# Designing a nanobody against YaaA

The target is the bacterial S4 domain-containing protein YaaA.

Target sequence: MAQRVKIETEYIQLQQFLKLINLVSSGGEAKEIIQQGIIKVNGEVEIRRGRKLYSNDSIIIEDVDEFIII

Starting nanobody, numbered sequentially along the chain: QVQLVESGGGLVQAGDSLRLSCAASGRYVSLLTRAWFRQAPGKEREFVAAISGRLDDTYYADSVRGRFTISKDNAKNTVNLRMNSLKSEDTAIYYCAAGLAGSSDEVPPPDGYRYWGQGTQVTVSS

Co-folded model of the target and the binder:
């Protein structure tokens, strides 16, 4: 079951999301993970760390977890 | 799909040592905090030890501090629990778990872990 992640803004960037869930501590770490191609947003691989994530977006990180923005 | 498989359990005498191992499938499981929990008959599952995936921070329950050591080998995708000076109260099923349940200051609850092994029995006779 996907983890529900609440945001207080209209969107957050994928790199901010990775820090929010404690997977990384910096934008540089986020860039490295994202560029490995292990993250799908709404079913499609995302390699841009600045990808905007809105309410109801689905994020799957290979071998880590599944999330939905609320 | 991530799977966790524990090994190394068995029957030992009080004062003995054991090494448990947890093998993980999944290339990126090393990004997760990995932990050991245990459950004795008639008791709730309790935290034993954890090691963070991002940093090598370790955390121990008070009942095992100084006797147990958690370590990881990311090349083999394994987490190990060396258990020294075993006592009869250490008798339990030991479970490996993995998740983003990292708190640097506190033991995360079991519901913070996404992946669980099926457990390995450790029995310490007096």
């Amino acid at each position: 079951m996907a983890q529900r992640v609440k945001i207080e803004t209209e969107y957050i960037q994928l790199q901010q999301f990775l820090k929010l869930i404690n997977l990384v501590s910096s934008g540089g770490e986020a860039k490295e993970i994202i560029q490995q191609g292990i993250i799908k947003v709404n079913g499609e691989v995302e390699i841009r760390r600045g990808r905007k994530l809105y309410s109801n977006d689905s994020i799957i990180i290979e071998d880590v977890d599944e999330f939905i923005i609320i | 799909q991530v799977q966790l498989v524990e090994s190394g359990g068995g029957l030992v005498q009080a004062g003995d040592s054991l090494r448990l191992s947890c093998a993980a499938s999944g290339r990126y499981v090393s990004l997760l905090t990995r932990a050991w929990f245990r459950q004795a008959p008639g008791k709730e599952r309790e935290f034993v030890a954890a090691i963070s995936g991002r940093l090598d921070d370790t955390y121990y329950a008070d009942s095992v501090r100084g006797r147990f050591t958690i370590s990881k080998d990311n090349a083999k995708n394994t987490v190990n629990l060396r258990m020294n000076s075993l006592k009869s109260e250490d008798t339990a099923i030991y479970y490996c778990a993995a998740g983003l349940a990292g708190s640097s200051d506190e033991v995360p609850p079991p519901d913070g872990y996404r992946y669980w092994g099926q457990g390995t029995q450790v029995t310490v006779s007096s």

Every structure and outcome here comes from a structure prediction model, and no binding was measured.

## Across the three CDR loops

Introduced into the starting nanobody, Leu32Phe, Leu55Glu and Gly102Val produce a predicted gain in binding. In CDR3, Gly102 only grazes the target's Asn22, whereas valine nestles against target Gln3, Ile21 and Phe67. In CDR1, Phe32 rests on target Val64 as leucine did, and position 55 in CDR2 makes no lasting contact either way.

Nearby, binder Tyr28 trades target Glu62 for Ile33 and Val64. It and binder Arg27 lose their backbone hydrogen bonds to target Asp63, while binder Gln1 gains one. Covering hydrophobic surface with valine is a plausible source of the gain, but the substitutions arrive together. All three enter the baseline, the best design so far.

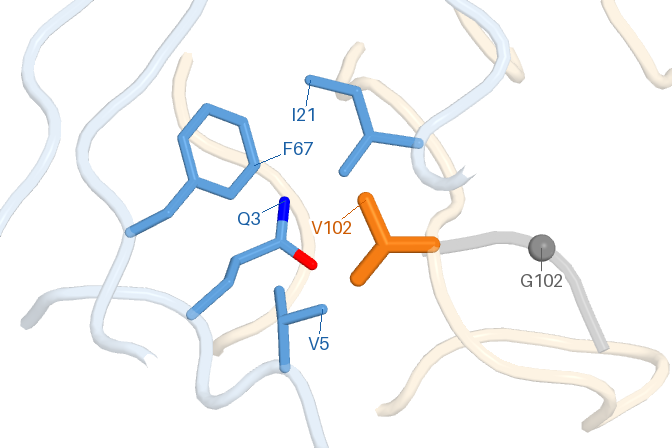
Gly102Val near target Gln3, Ile21 and Phe67, with the old binder laid onto the new pose, the old side chain gray, the new one orange and target residues blue. The close-ups each come from a single predicted structure, whose polar contacts are dashed; the text follows the consensus of the predictions, so the two can differ.

The next candidate combines Arg54Gly, Val102Ser and Arg114Tyr, and is predicted to bind far worse. In the baseline, binder Arg54 hydrogen-bonds to the backbone of target Asn22 and Leu23 and touches Val24, while binder Arg114 forms a salt bridge with target Asp65. Glycine and tyrosine cannot reproduce that chemistry, and serine offers little to the hydrophobic patch under Val102. The model cannot place this candidate reliably, so we cannot tell which loss matters most.

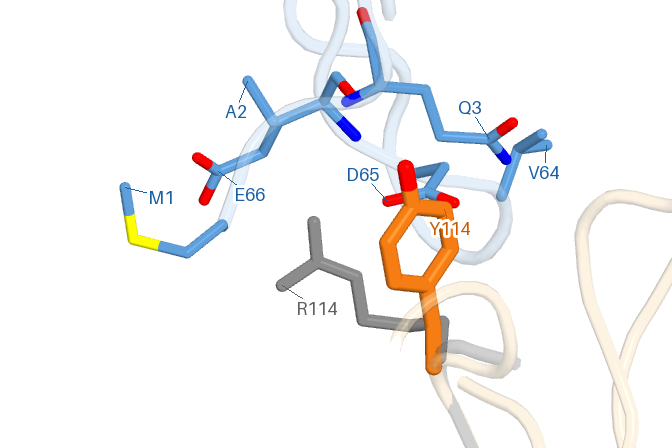
Arg114Tyr near target Val64, Asp65 and Glu66, with the variant laid onto the baseline pose.

## CDR1 at position 28

After Tyr28Phe, the binder shows a predicted gain in affinity over the baseline. The ring keeps its contacts with target Leu23, Ile33, Ile38 and Val64 and adds Asp63, while binder Arg114 loses touch with target Glu66. Only a hydroxyl has been removed. Burying a polar group without a partner is costly, so phenylalanine probably suits these largely hydrophobic surroundings better. Phe28 joins the baseline.

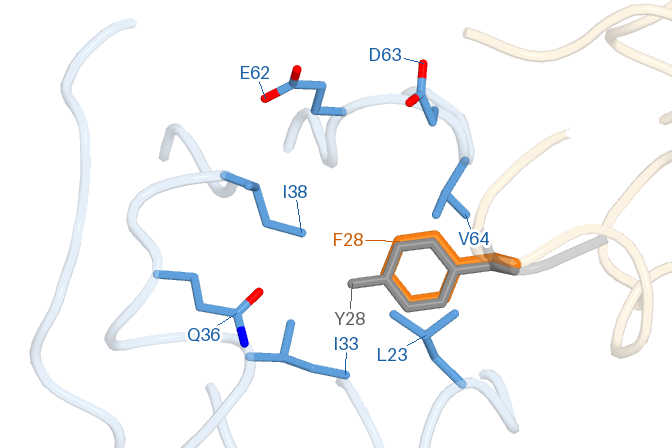
Tyr28Phe among target Leu23, Ile33, Ile38, Asp63 and Val64.

## Along CDR3

Once Ala101Val is made, the binder is expected to grip about as tightly as the baseline. Ala101 makes a backbone hydrogen bond to target Asn22, while valine loses it and only brushes target Gln3. The extra bulk seems to find nothing useful to fill, and alanine stays.

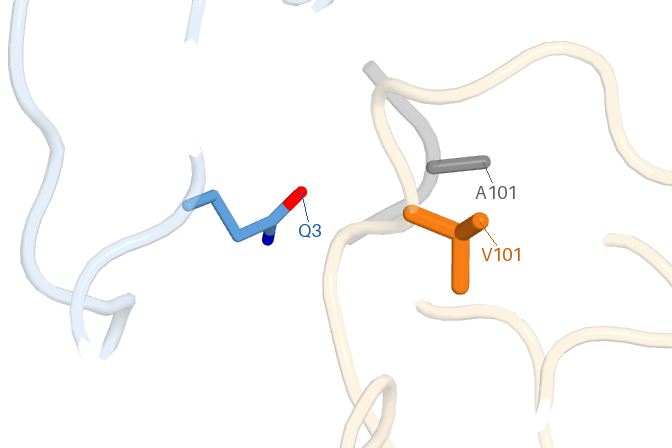
Ala101Val beside target Gln3.

On this prediction, Gly112Met makes binding essentially no different. Glycine skims target Gln3, and methionine skims both Gln3 and Asp65. A long hydrophobic side chain probably has little to gain at this polar edge, so it is not carried forward.

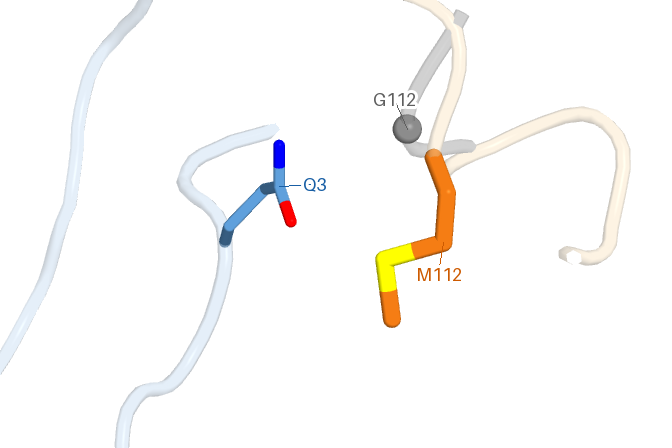
Gly112Met beside target Gln3.

Introduced into the baseline, Tyr115Arg produces a large predicted loss in binding. Tyr115 both lies against target Val64 and hydrogen-bonds to its backbone. Arginine keeps the hydrogen bond but gives up the packing. Binder Val2 also loses target Asp63, and binder Leu100 loses target Ile21 and its backbone hydrogen bond to Gln3.

New contacts do not compensate, including a salt bridge from binder Arg54 to target Glu29 and a backbone hydrogen bond from binder Ser103 to target Leu20. The tyrosine ring appears to help seat the wider interface, and it stays.

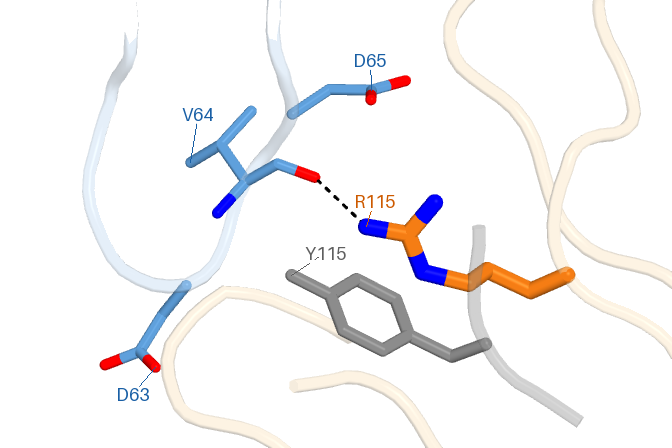
Tyr115Arg near target Asp63, Val64 and Asp65.

## The rim near target Asn22 and Leu23

With Leu31Ala, Thr33Asp and Ser103Glu together, the candidate is predicted to bind much worse. Binder Leu31 sits against target Leu23, whereas the shorter alanine makes only glancing contact with Leu23 and Asn22. Positions 33 and 103 have no persistent target contact before or after. Lost hydrophobic packing could explain the drop, though added negative charge or a change in loop shape could too.

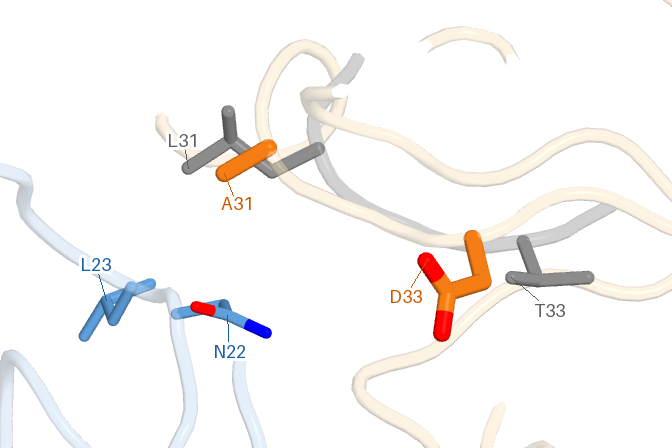
Leu31Ala and Thr33Asp, shown with target Asn22 and Leu23.

After Ser103Glu alone, the binder shows predicted parity with the baseline. Neither side chain settles against the target. This points to Leu31Ala, Thr33Asp or the combination as the source of the previous loss. The baseline keeps serine.

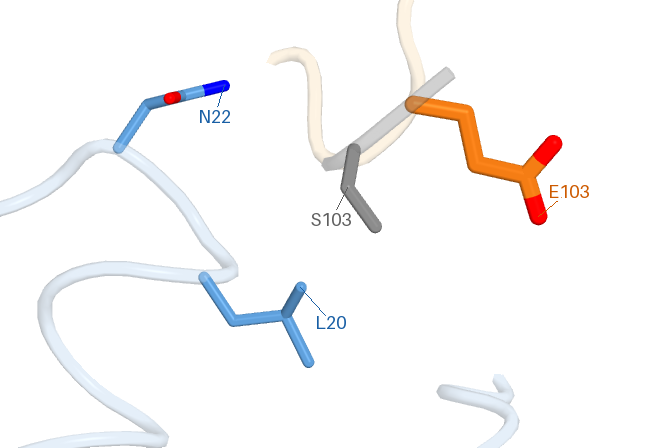
Ser103Glu, shown with target Leu20 and Asn22.

## Polar and hydrophobic contacts across the loops

Once Arg54Ile, Val102Lys and Arg114Ile are made, the binder is expected to grip far more loosely, and the model finds no trustworthy arrangement for the complex. Isoleucine side chains can supply neither Arg54's hydrogen bond to the backbone of target Asn22 nor Arg114's salt bridge to target Asp65. Lysine, meanwhile, brings a charge to the position facing target Ile21 and Phe67. Any of these mismatches could be responsible.

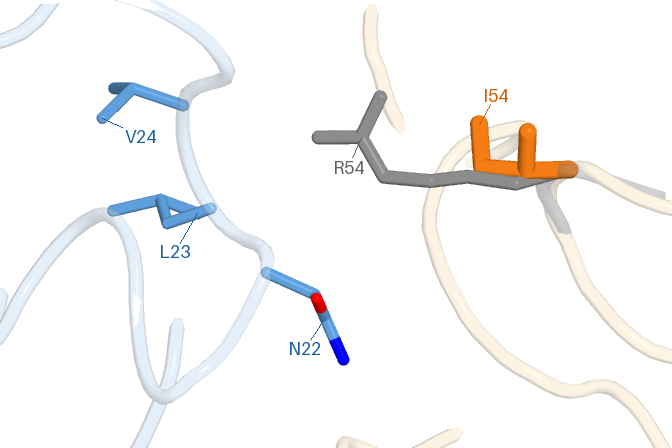
Arg54Ile near target Asn22, Leu23 and Val24, with the variant laid onto the baseline pose.

On this prediction, Phe28Trp, Val102Tyr and Arg114His make binding much weaker. Trp28 keeps phenylalanine's contacts and adds a hydrogen bond to the backbone of target Glu62. Tyr102, however, leaves target Gln3, Ile21 and Phe67 for Val5 and Leu20, perhaps because it is too large for valine's spot. His114 still touches target Asp65, but without the salt bridge. The contacts cast more suspicion on positions 102 and 114, without clearing tryptophan.

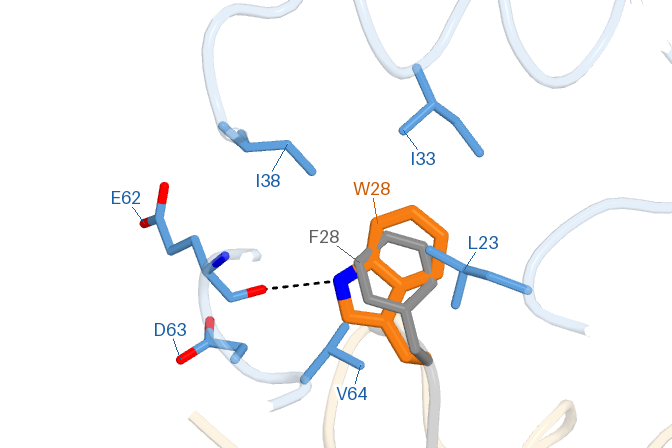
Phe28Trp among target Leu23, Ile33, Ile38, Glu62, Asp63 and Val64.

Introduced together, Phe32Pro, Leu100Met and Tyr115Phe produce a steep predicted loss in binding, with no dependable pose. All three original residues touch target Val64. Proline removes a ring and constrains the CDR1 backbone, methionine swaps leucine's branched shape for a flexible chain, and phenylalanine lacks the hydroxyl that probably makes Tyr115's hydrogen bond. Staying hydrophobic is apparently not enough, though the individual effects cannot be separated.

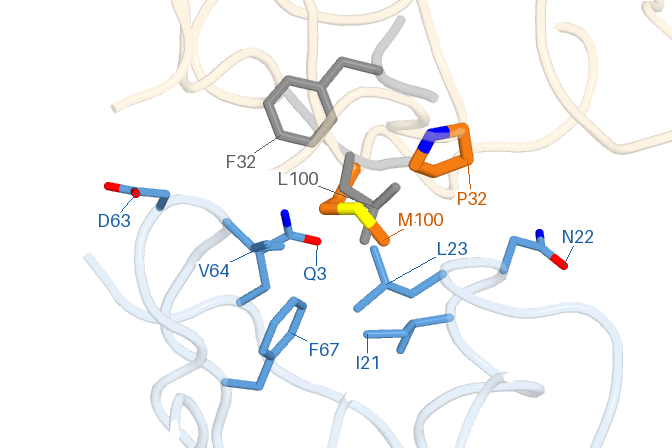
Leu100Met and Phe32Pro near target Ile21, Leu23, Val64 and Phe67.

The candidate carrying Arg27His, Arg54Leu and Pro109Arg is predicted to bind far worse, and its position on the target is uncertain. In the baseline, binder Arg27 hydrogen-bonds to target Gln36, and binder Arg54 to the backbone of target Asn22. Histidine may be too short for the first bond, and leucine's side chain cannot make the second. Pro109 has no stable target contact, but replacing it could alter CDR3's shape.

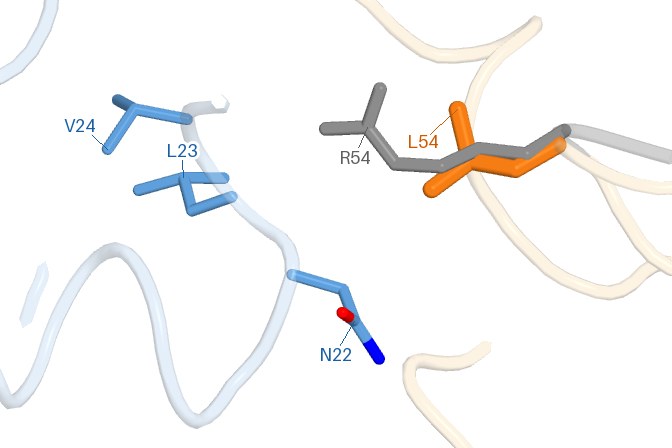
Arg54Leu near target Asn22, Leu23 and Val24, with the variant laid onto the baseline pose.

## CDR3 and the surface around target Val64

After Pro109Asn, the binder shows a predicted loss in affinity relative to the baseline. Neither residue stays in contact with the target, yet binder Val102 comes away from target Ile21 and Phe67. Proline's rigidity probably helps hold the loop in a shape that presents Val102, so a residue can matter without touching the target. Proline stays.

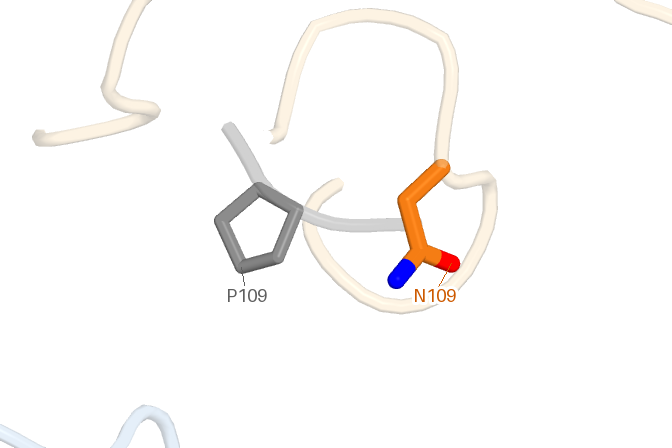
Pro109Asn, with the old binder laid onto the new pose and no target residue close enough to draw.

Once Pro109Asn is combined with Arg114Asn and Tyr115Val, the expected grip is far looser than the baseline's, and no convincing pose emerges. Neutral Asn114 cannot form a salt bridge with target Asp65, and Val115 has neither ring nor hydroxyl to offer target Val64. The drop exceeds that of Pro109Asn alone, suggesting that one or both additions do further damage.

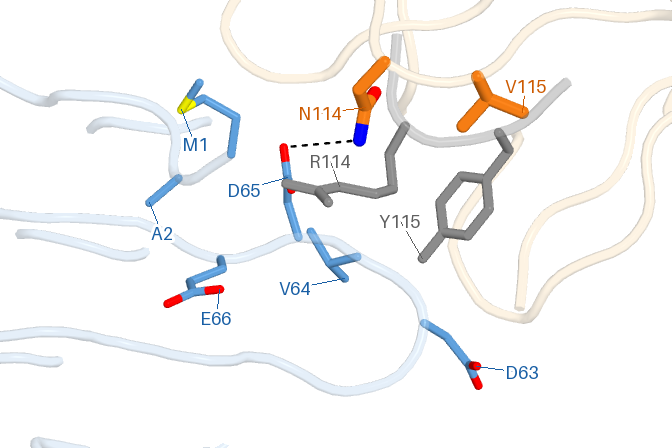
Arg114Asn and Tyr115Val near target Asp63, Val64, Asp65 and Glu66.

On this prediction, Leu100Ser makes binding far weaker. Leu100 nestles among target Ile21, Leu23 and Val64, and makes a backbone hydrogen bond to Gln3. With serine, the model can no longer dock the binder with confidence. A small polar side chain probably leaves that hydrophobic surface unfilled, and since this substitution stands alone, it marks Leu100 as a likely anchor.

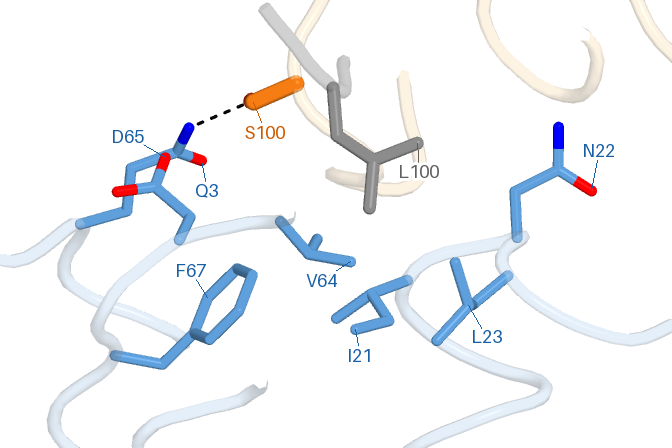
Leu100Ser near target Gln3, Ile21, Leu23 and Val64.

Introduced into the baseline, Phe28Met, Arg54Gly and Tyr115Phe produce a large predicted loss in binding, again without a reliable pose. Methionine replaces the flat ring that spans target Leu23, Ile33, Ile38 and Val64. The other substitutions remove groups that can hydrogen-bond to the target backbone at Asn22 and Val64. Both appeared in earlier candidates that fared badly, but never alone.

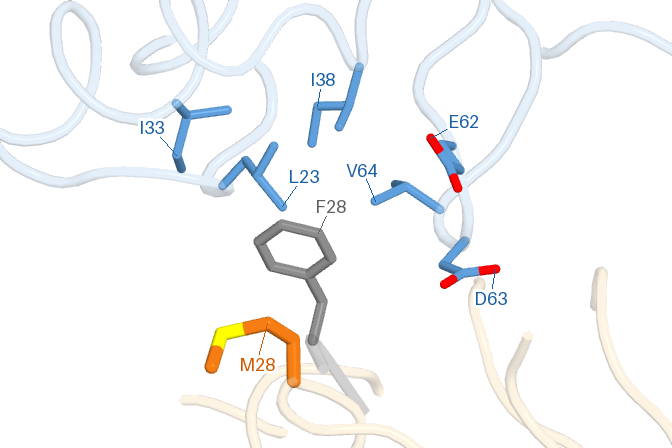
Phe28Met among target Leu23, Ile33, Ile38 and Val64, with the variant laid onto the baseline pose.

## The whole interface

The best design overall carries Tyr28Phe, Leu32Phe, Leu55Glu and Gly102Val. It is predicted to bind far better than the starting nanobody, with moderate confidence in the modelled interface.

Final sequence: QVQLVESGGGLVQAGDSLRLSCAASGRFVSLFTRAWFRQAPGKEREFVAAISGREDDTYYADSVRGRFTISKDNAKNTVNLRMNSLKSEDTAIYYCAAGLAVSSDEVPPPDGYRYWGQGTQVTVSS

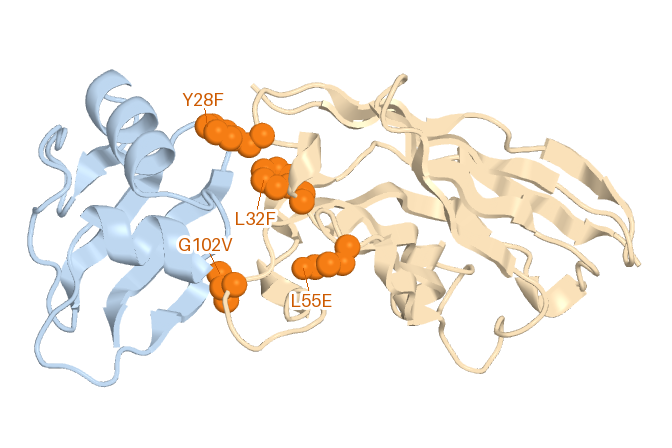
The final complex, with the target pale blue, the binder pale orange and the side chains that differ from the start as orange spheres.

The predictions favor well-fitted hydrophobic side chains over the target's Ile21, Leu23, Ile33, Ile38, Val64 and Phe67. Single substitutions support phenylalanine at binder position 28, leucine at 100 and tyrosine at 115, with proline at 109 probably shaping CDR3. Leu31, Phe32 and the compact Val102 complete the packing, though their evidence comes from combined changes.

Around that core, the predictions favor keeping the binder's arginines: Arg114 for target Asp65, Arg54 for the backbone of target Asn22 and, more tentatively, Arg27 for target Gln36. None was changed alone, but every candidate replacing one fared far worse.

They argue against polar or charged replacements in the core, and possibly against a bulky ring at binder position 102. Larger side chains tried at binder positions 101, 103 and 112 are tolerated but bring no predicted benefit.